The target was an AraC effector-binding domain-containing protein from Chloroflexota.

Target sequence: MSNLQVRIETLPKMRMISAYGFGAAPEEIAMKKMAAFMEEKGLLEGYGTTYPHYGFNNPSPSAGSPNYGYEIWVAVPAGVQPCGDLKEVQFGGGLYAVTRFENLEAIGSVWQALVQWREASPYQAAHHQWLERLFNPLEPDLSKSVFELYLPIRE

Starting antibody Fv: VH: QVQLVQSGAEVKKPGASVKVSCKASGYTSKKALTHWVRQAPGQGLEWMGTILTHRPVINYAQKFQGRVSMTRDTSTSTVYMELSSLRYEDTAVYYCARTNMYADDDDDYDSSKSKQYWGQGTLVTVSS VL: QSVLTQPASVSGSPGQSITISCTGTSSDVGDFDYVSWYQQHPGKAPKLMIYEDSKRASGVSSRFSGSKSGNTASLTISGLQAEDEADYYCFSSEGYINNVFGGGTKLTVL

A model of the two together, with the target as the first chain:
């Protein structure tokens, strides 16, 4: 708690392109699809910064299941159309508690710290989509991955 | 056949730490998900955390955040759970549960390859 | 914090069908993700019965079935047998935010 830096942010409604993976490593599946799409559309420069990359489990890893899901949303310029099995998604936005960290290994503990922060705050839980923003999706060294976690809150 | 063998029972004083091991023997997949679950005497099941063997991802239950550490040694197919700053209410049986993840190139989901294995449990008693 | 609520106990006679419910609260979760069900006999480790809401784990009798509707998951045991007498737990997860067992249900076979 005391070392966690948290900001409050309202995300706007956004049009996004979605890539989906399901399996033992669904993040890799979804990433391969999205990276190929961003390359084909000439959007690799700025991928993760100019074109924000958000991810979330869909579904989450669960006891007994041999597989889980991961979905990636990228905000792209107007007029960019999905292809293949990618889809267009309309994100409704919302209020979030946000924290930044590096290294994928820490993602679980940082999520737990952020939830603990909300429980100690005046904010309430909300049910809009939680998000993992990744700023450097093309970085092969996952210990150098730069994230922000977006925890849905309401007043 | 896959078996999970946990380290033996332990008696600890309040404030100490305990480290429980969970070794998988037999055929194991390269990709697995291990849960740690505890059960206090006469009580229900409590999830403590989850560690993946094939990705650097660990998820701890909020209740144990700051007191629990989970690690893995893939060369010996062993996962560890360490609980520090022990209290009397940490007296429980601690279980590891492993789900082998057999992705068939993600084209054919086959639940008959999905099996979860449980260790025998490790009793940790915290007393003065 | 999400809470999964189960009845404390249920009972049935051999040959009957019984259903155990598992209901999530709405404070942190509108609907919960995949639900799994565990059976635990006294002194034994839990055994996975149902995963991904309705799929039977390897080696589990077809007498066990799971379903989910809205914020409630159900485990149904048909053709009740003496060996089904045990404690039953539901478990639900949502990313790294919420992972929880229900309080457990003691099934007695009369």
């Amino acid at each position: 708690m005391s070392n966690l830096q948290v900001r409050i942010e309202t995300l706007p409604k956004m049009r996004m392109i979605s890539a989906y993976g399901f399996g033992a490593a669904p993040e890799e599946i979804a990433m391969k699809k999205m990276a190929a799409f961003m390359e084909e559309k000439g959007l690799l420069e700025g991928y993760g910064t100019t074109y924000p990359h958000y991810g979330f489990n869909n579904p989450s890893p669960s006891a007994g299941s041999p597989n889980y899901g991961y979905e990636i949303w990228v905000a792209v310029p107007a007029g960019v159309q999905p292809c293949g099995d990618l889809k267009e998604v309309q994100f409704g936005g919302g209020l979030y508690a946000v924290t930044r960290f590096e290294n994928l290994e820490a993602i679980g503990s940082v999520w737990q710290a952020l939830v603990q922060w909300r429980e100690a705050s005046p904010y309430q839980a909300a049910h809009h989509q939680w998000l993992e923003r990744l700023f450097n999706p093309l970085e092969p060294d996952l210990s150098k991955s730069v994230f922000e976690l977006y925890l849905p809150i309401r007043e | 056949q896959v078996q999970l063998v946990q380290s033996g029972a332990e008696v600890k004083k309040p404030g100490a730490s305990v480290k429980v091991s969970c070794k998988a023997s037999g055929y194991t997949s390269k990709k697995a998900l291990t849960h740690w679950v505890r059960q206090a005497p006469g009580q229900g099941l409590e999830w403590m955390g989850t560690i993946l063997t094939h990705r650097p991802v660990i998820n701890y239950a909020q209740k144990f955040q700051g007191r629990v550490s989970m690690t893995r040694d893939t060369s010996t197919s062993t996962v560890y759970m360490e609980l520090s700053s022990l209290r009397y209410e940490d007296t429980a049986v601690y279980y590891c549960a492993r789900t082998n993840m057999y992705a068939d190139d993600d084209d054919d989901y086959d639940s008959s390859k999905s099996k979860q294995y449980w260790g025998q449990g490790t009793l940790v008693t915290v007393s003065s | 914090q999400s809470v999964l609520t189960q009845p404390a106990s249920v009972s049935g006679s051999p040959g009957q069908s019984i259903t155990i419910s598992c209901t999530g609260t709405s404070s942190d979760v509108g609907d919960f993700d995949y639900v799994s069900w565990y059976q635990q006999h006294p002194g034994k480790a839990p055994k996975l019965m149902i995963y991904e809401d309705s799929k039977r784990a390897s080696g589990v009798s077809s007498r066990f079935s799971g379903s989910k509707s809205g914020n409630t998951a159900s485990l149904t045991i048909s053709g009740l047998q003496a060996e089904d007498e045990a404690d039953y737990y539901c478990f639900s997860s949502e990313g790294y935010i919420n992972n929880v067992f229900g309080g457990g249900t003691k099934l007695t076979v009369l």

All structures and binding effects here were computed from modelled interfaces, not measured.

The first mutant changed light glycine 30 to tyrosine and light glutamate 52 to threonine (numbering sequentially along each chain), and it ranked lower than the starting design, which remained the incumbent. The backbone of light Gly30 had hydrogen-bonded to target His127, and light Glu52 to target Ser65. Threonine may have been too short to keep the latter bond, but the mutant could not be placed reliably on the target.

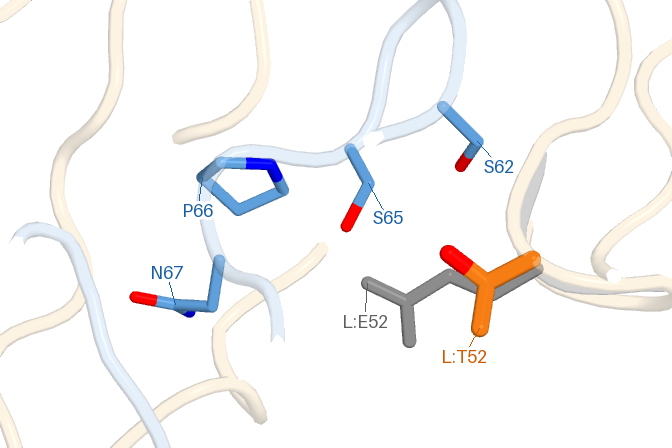
Light glutamate 52 (gray) to threonine (orange), overlaid on the earlier pose with target Ser62, Ser65, Pro66 and Asn67 (blue). Each close-up shows one of several predicted models, with close polar atoms joined by dashes; the description keeps to bonds found in a majority of the models.

Changing light aspartate 33 to methionine and light glycine 95 to threonine left predicted binding about the same. Both original residues had hydrogen-bonded to target Ser60, and neither replacement did. Those bonds were perhaps dispensable, or offset by gains such as a bond from heavy His35 to the backbone of target Ala63.

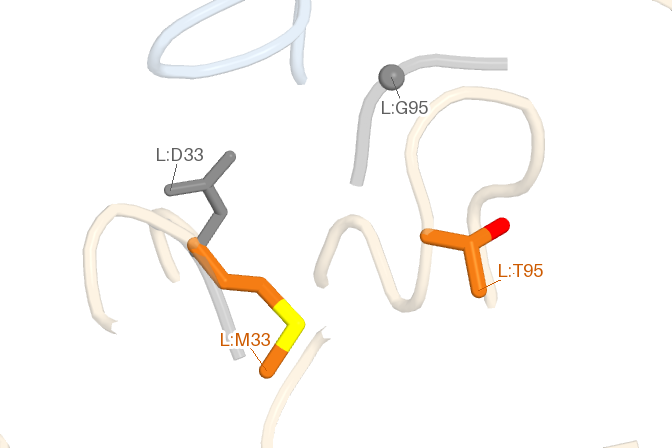
Light glycine 95 to threonine and light aspartate 33 to methionine, with the earlier binder overlaid on the new pose.

Light tyrosine 34 to phenylalanine with light tyrosine 96 to aspartate was computed to be unfavorable. Light Tyr34 had rested against target Pro59 and Ser62, and light Tyr96 against target Ile107, Gly108 and Trp111. A small, charged side chain probably suited that hydrophobic helix surface poorly, though no dependable pose emerged and the lost light Tyr34 hydroxyl may also have mattered.

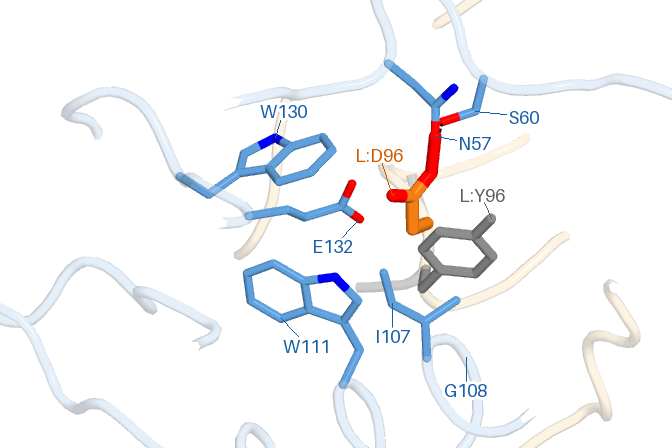
Light tyrosine 96 to aspartate, with target residues including Ile107, Gly108 and Trp111.

With heavy histidine 54 changed to methionine and light tyrosine 51 to phenylalanine, predicted binding was weaker. Heavy His54 had hydrogen-bonded to the backbone of target Ala24, while light Tyr51 lay against target Gly64 and Ser65. Both replacements removed polar groups facing target loops, a plausible cost, but the mutant's pose was too uncertain to confirm it.

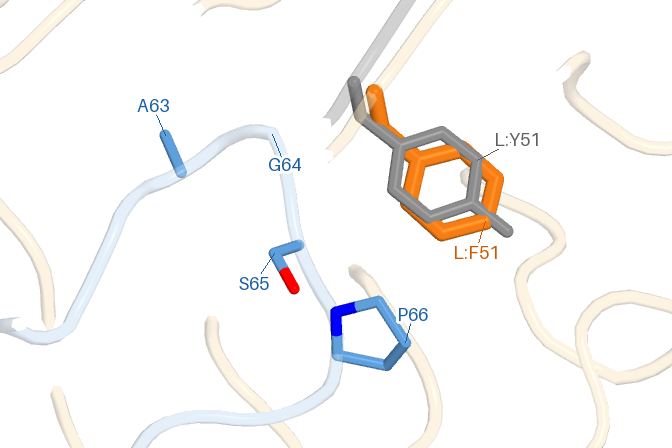
Light tyrosine 51 to phenylalanine, beside target Ala63 through Pro66.

Heavy alanine 103 to proline with light tyrosine 51 to tryptophan ranked about level with the incumbent. The proline kept little of alanine's contact with target Ala24, and the larger tryptophan met target Pro66 instead of Gly64 and Ser65. The binder shifted, bringing heavy Thr50 and Leu52 against target Pro61 while losing contacts elsewhere, apparently an even trade.

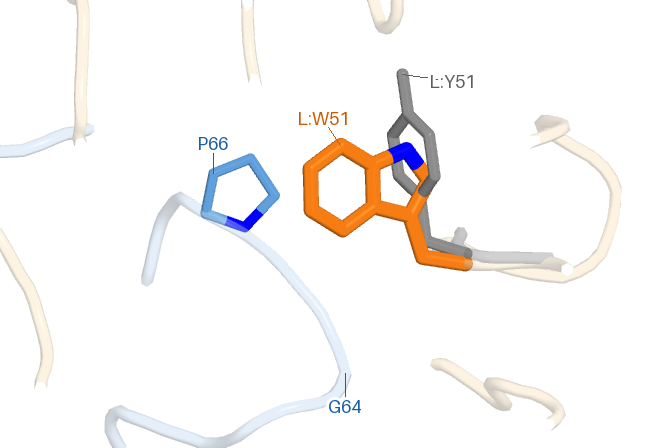
Light tyrosine 51 to tryptophan near target Gly64 and Pro66, with the earlier binder overlaid on the new pose.

Heavy asparagine 59 to glutamine with heavy tyrosine 109 to asparagine was computed to be roughly neutral. Heavy Asn59 had only grazed target Gly108 and Gln112, and glutamine found no lasting contact. Neither residue at heavy position 109 engaged the target consistently, so there was probably little to lose.

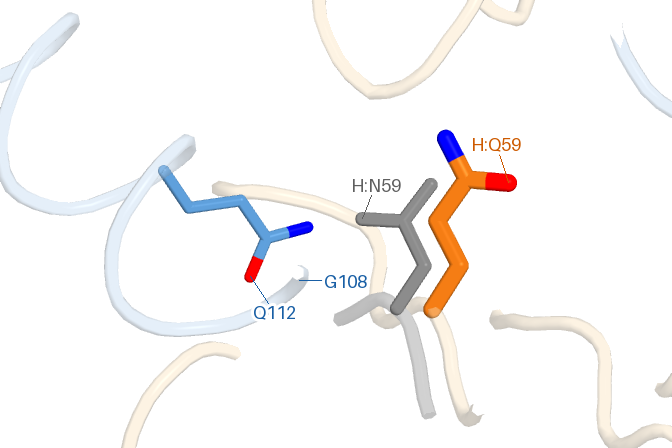
Heavy asparagine 59 to glutamine, with target Gly108 and Gln112.

Changing heavy glutamine 116 to aspartate made predicted binding far stronger, and this mutant became the incumbent. At the base of CDR-H3, glutamine had brushed target Ala63 and Gly64, and aspartate brushed only Gly64. Light Ser36 gained a hydrogen bond to the backbone of target Ala63, while light Ser93 lost one to target Pro61. The shorter, acidic side chain may have helped this target loop settle between the two chains, but its own contacts did not explain so large a gain.

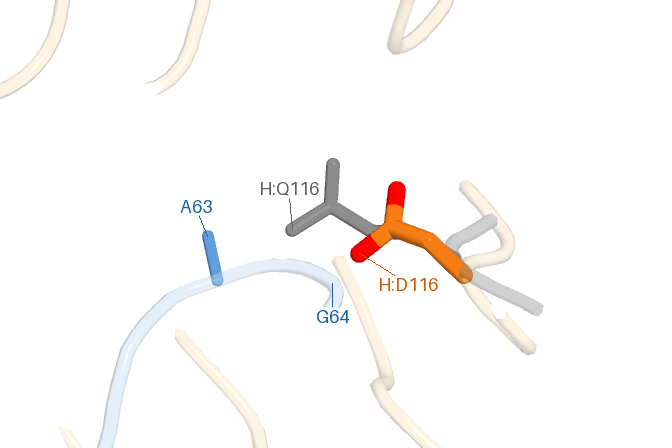
Heavy glutamine 116 to aspartate, beside target Ala63 and Gly64.

The mutant carrying heavy lysine 31 to arginine ranked far lower. This CDR-H1 position kept its contact with target Ala24 and added both packing against target Ala25 and a salt bridge to target Glu28. Those gains did not explain the drop, although heavy Ser114 did lose its packing against target Gly64. A richer set of local contacts was no guarantee of a better prediction.

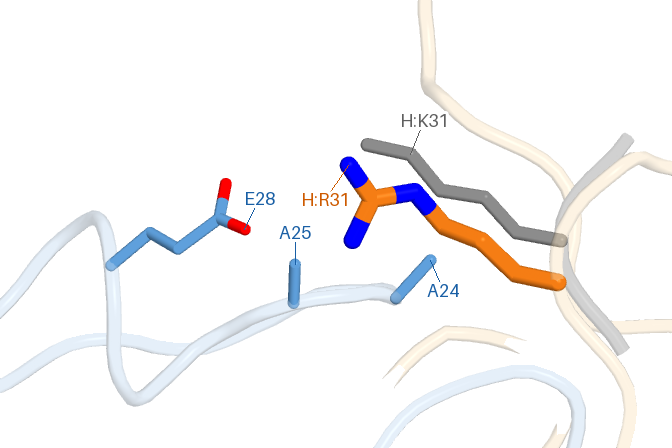
Heavy lysine 31 to arginine, with target Ala24, Ala25 and Glu28.

Heavy serine 112 to glycine with light aspartate 28 to glutamate weakened predicted binding. Light Asp28 had formed a salt bridge with target Arg118, whereas the longer glutamate merely skimmed target Ala125 and Ala126. Keeping the charge thus did not keep the pairing. Heavy position 112 had no persistent contact either way, though glycine could have loosened CDR-H3.

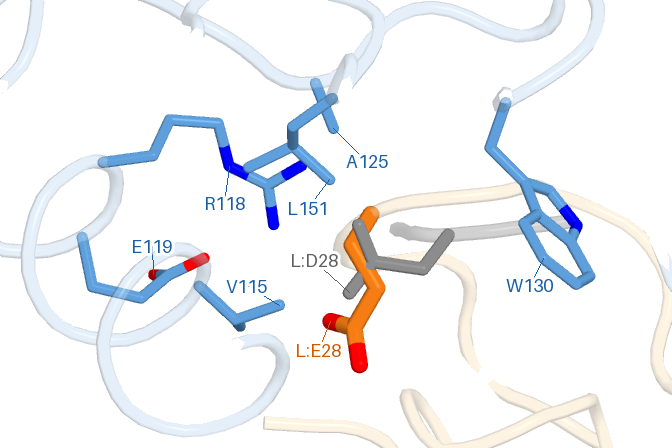
Light aspartate 28 to glutamate, with target residues including Arg118, Glu119 and Ala125.

Heavy aspartate 104 to tyrosine was computed to be unfavorable. This CDR-H3 residue switched partners from target Ile29 to Phe22, and heavy Ser114 again lost its packing against target Gly64. The new aromatic contact apparently did not make up for what was displaced.

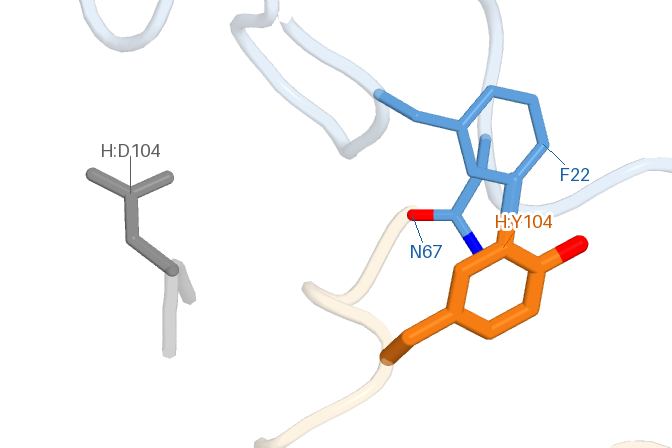
Heavy aspartate 104 to tyrosine near target Phe22 and Asn67, with the earlier binder overlaid on the new pose.

Heavy asparagine 59 to threonine with light phenylalanine 32 to serine ranked higher, and both replacements joined heavy Asp116 in the incumbent. Heavy Asn59 had by then been hydrogen-bonding to target Gln112, whereas threonine nestled against both Gly108 and Gln112 on that helix. Light Ser32 gave up phenylalanine's faint contact with target Asn58, and heavy His54 gained a hydrogen bond to target Tyr68. A compact, branched residue may have fitted the flat spot at the target's glycine, but the credit could not be divided between the replacements.

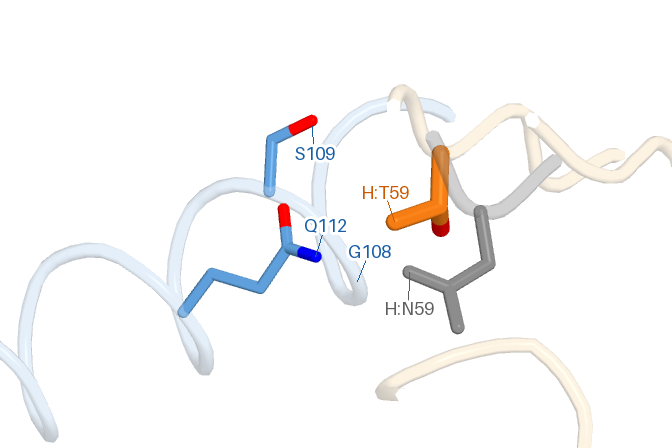
Heavy asparagine 59 to threonine, with target Gly108, Ser109 and Gln112.

When heavy threonine 59 went back to asparagine, alongside heavy tyrosine 109 to aspartate, predicted binding was far weaker. Asparagine recovered its hydrogen bond to target Gln112 but lost threonine's packing, consistent with a snug fit mattering more here. Heavy Asp109 made no stable contact, yet adding charge to an already acidic loop could also have contributed.

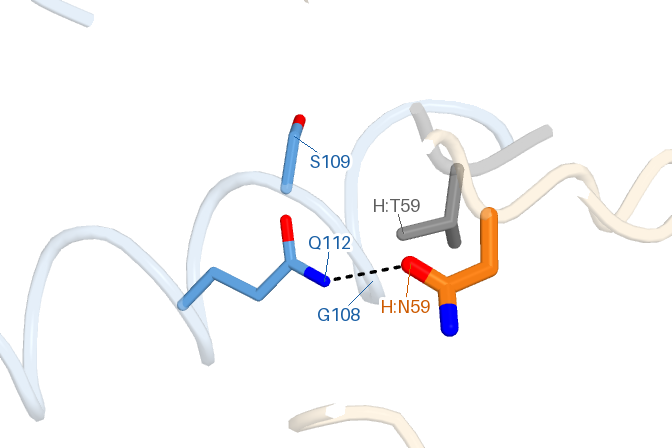
Heavy threonine 59 to asparagine, with target Gly108, Ser109 and Gln112.

Heavy methionine 101 to threonine with light tyrosine 34 to lysine was computed to be strongly unfavorable. Methionine had spanned target Ala24, Pro66 and Tyr68, and the shorter threonine no longer reached Tyr68. Lysine kept tyrosine's contact with target Ser62 but lost Pro59. Both replacements reduced packing against target rings, so either could have been costly.

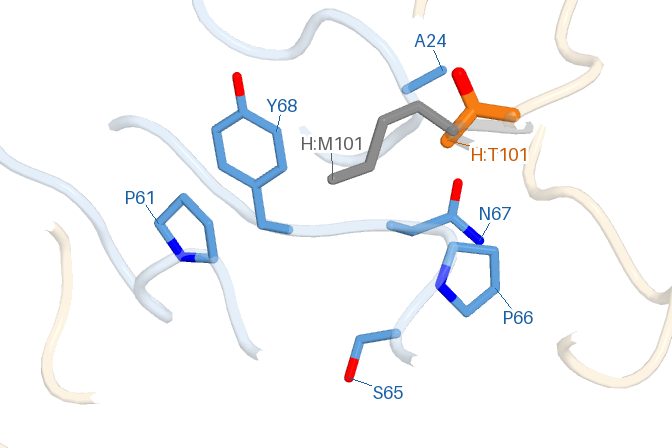
Heavy methionine 101 to threonine, with target residues including Ala24, Pro66 and Tyr68.

A mutant changing only light phenylalanine 91 to isoleucine ranked lower. Both side chains touched target Ala63 from CDR-L3, but the binder moved, and heavy His54 lost its contact with target Ala25 and its hydrogen bond to target Tyr68. The flat ring may have positioned the target loop in a way that branched isoleucine could not.

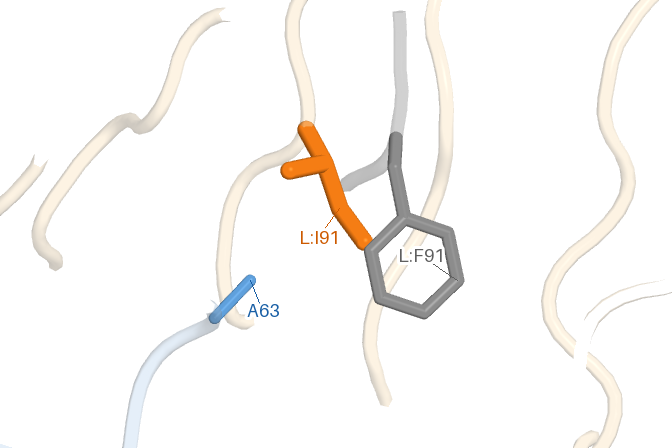
Light phenylalanine 91 to isoleucine, beside target Ala63.

Heavy serine 114 to methionine with light aspartate 28 to glutamine gave far weaker predicted binding. Heavy Ser114 had hydrogen-bonded to the backbone of target Gly64, while light Asp28 in this incumbent only grazed target Arg118. Neither new residue held a contact. The lost serine bond seemed the likelier cause, though it was not tested alone.

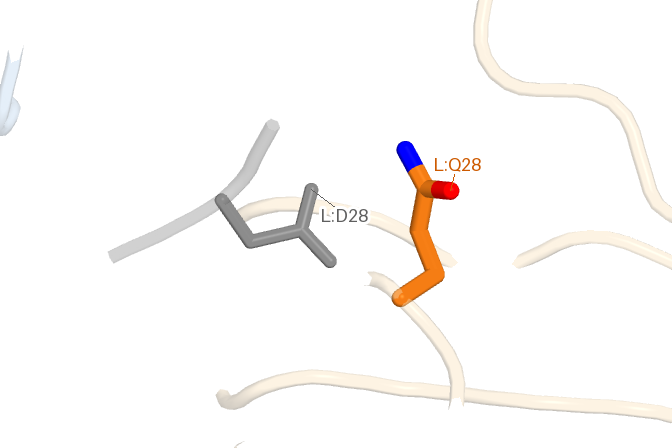
Light aspartate 28 to glutamine, with the earlier binder overlaid on the new pose.

The best design overall carried heavy glutamine 116 to aspartate, heavy asparagine 59 to threonine and light phenylalanine 32 to serine. It ranked far higher than the start, with a confidently modelled interface.

Final sequence: VH: QVQLVQSGAEVKKPGASVKVSCKASGYTSKKALTHWVRQAPGQGLEWMGTILTHRPVITYAQKFQGRVSMTRDTSTSTVYMELSSLRYEDTAVYYCARTNMYADDDDDYDSSKSKDYWGQGTLVTVSS VL: QSVLTQPASVSGSPGQSITISCTGTSSDVGDSDYVSWYQQHPGKAPKLMIYEDSKRASGVSSRFSGSKSGNTASLTISGLQAEDEADYYCFSSEGYINNVFGGGTKLTVL

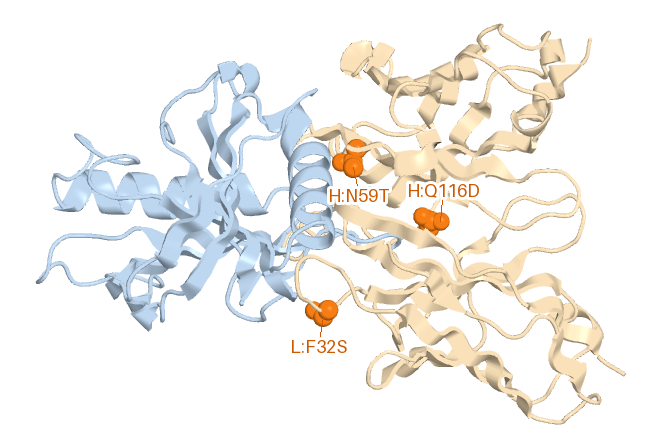
The final complex, with the target pale blue, the binder pale orange and side chains differing from the start as orange spheres.

The predictions favored a binder that cradled the target's Ser60 to Pro66 loop. Small polar residues at heavy Thr99 and Ser114 and light Ser36 and Ser93 bonded to its backbone, light Glu52 bonded to its Ser65, and aromatic light Tyr34, Tyr51 and Phe91 enclosed it. A short acidic residue nearby, heavy Asp116, gave the clearest gain. Long, nonpolar heavy Met101 and hydrogen-bonding heavy His54 engaged target Ala24 and Tyr68, while heavy Arg55 paired with target Glu27 and Glu132. Against the target helix from Ile107 to Gln112, the predictions favored compact heavy Thr59, introduced together with light Ser32, alongside hydrophobic packing from light Tyr96 and Ile97.

They disfavored arginine at heavy 31, tyrosine at heavy 104 and isoleucine at light 91. On the less certain evidence of paired replacements, they also argued against shortening heavy Met101, enlarging heavy Ser114, or putting a charge in place of light Tyr34 or Tyr96.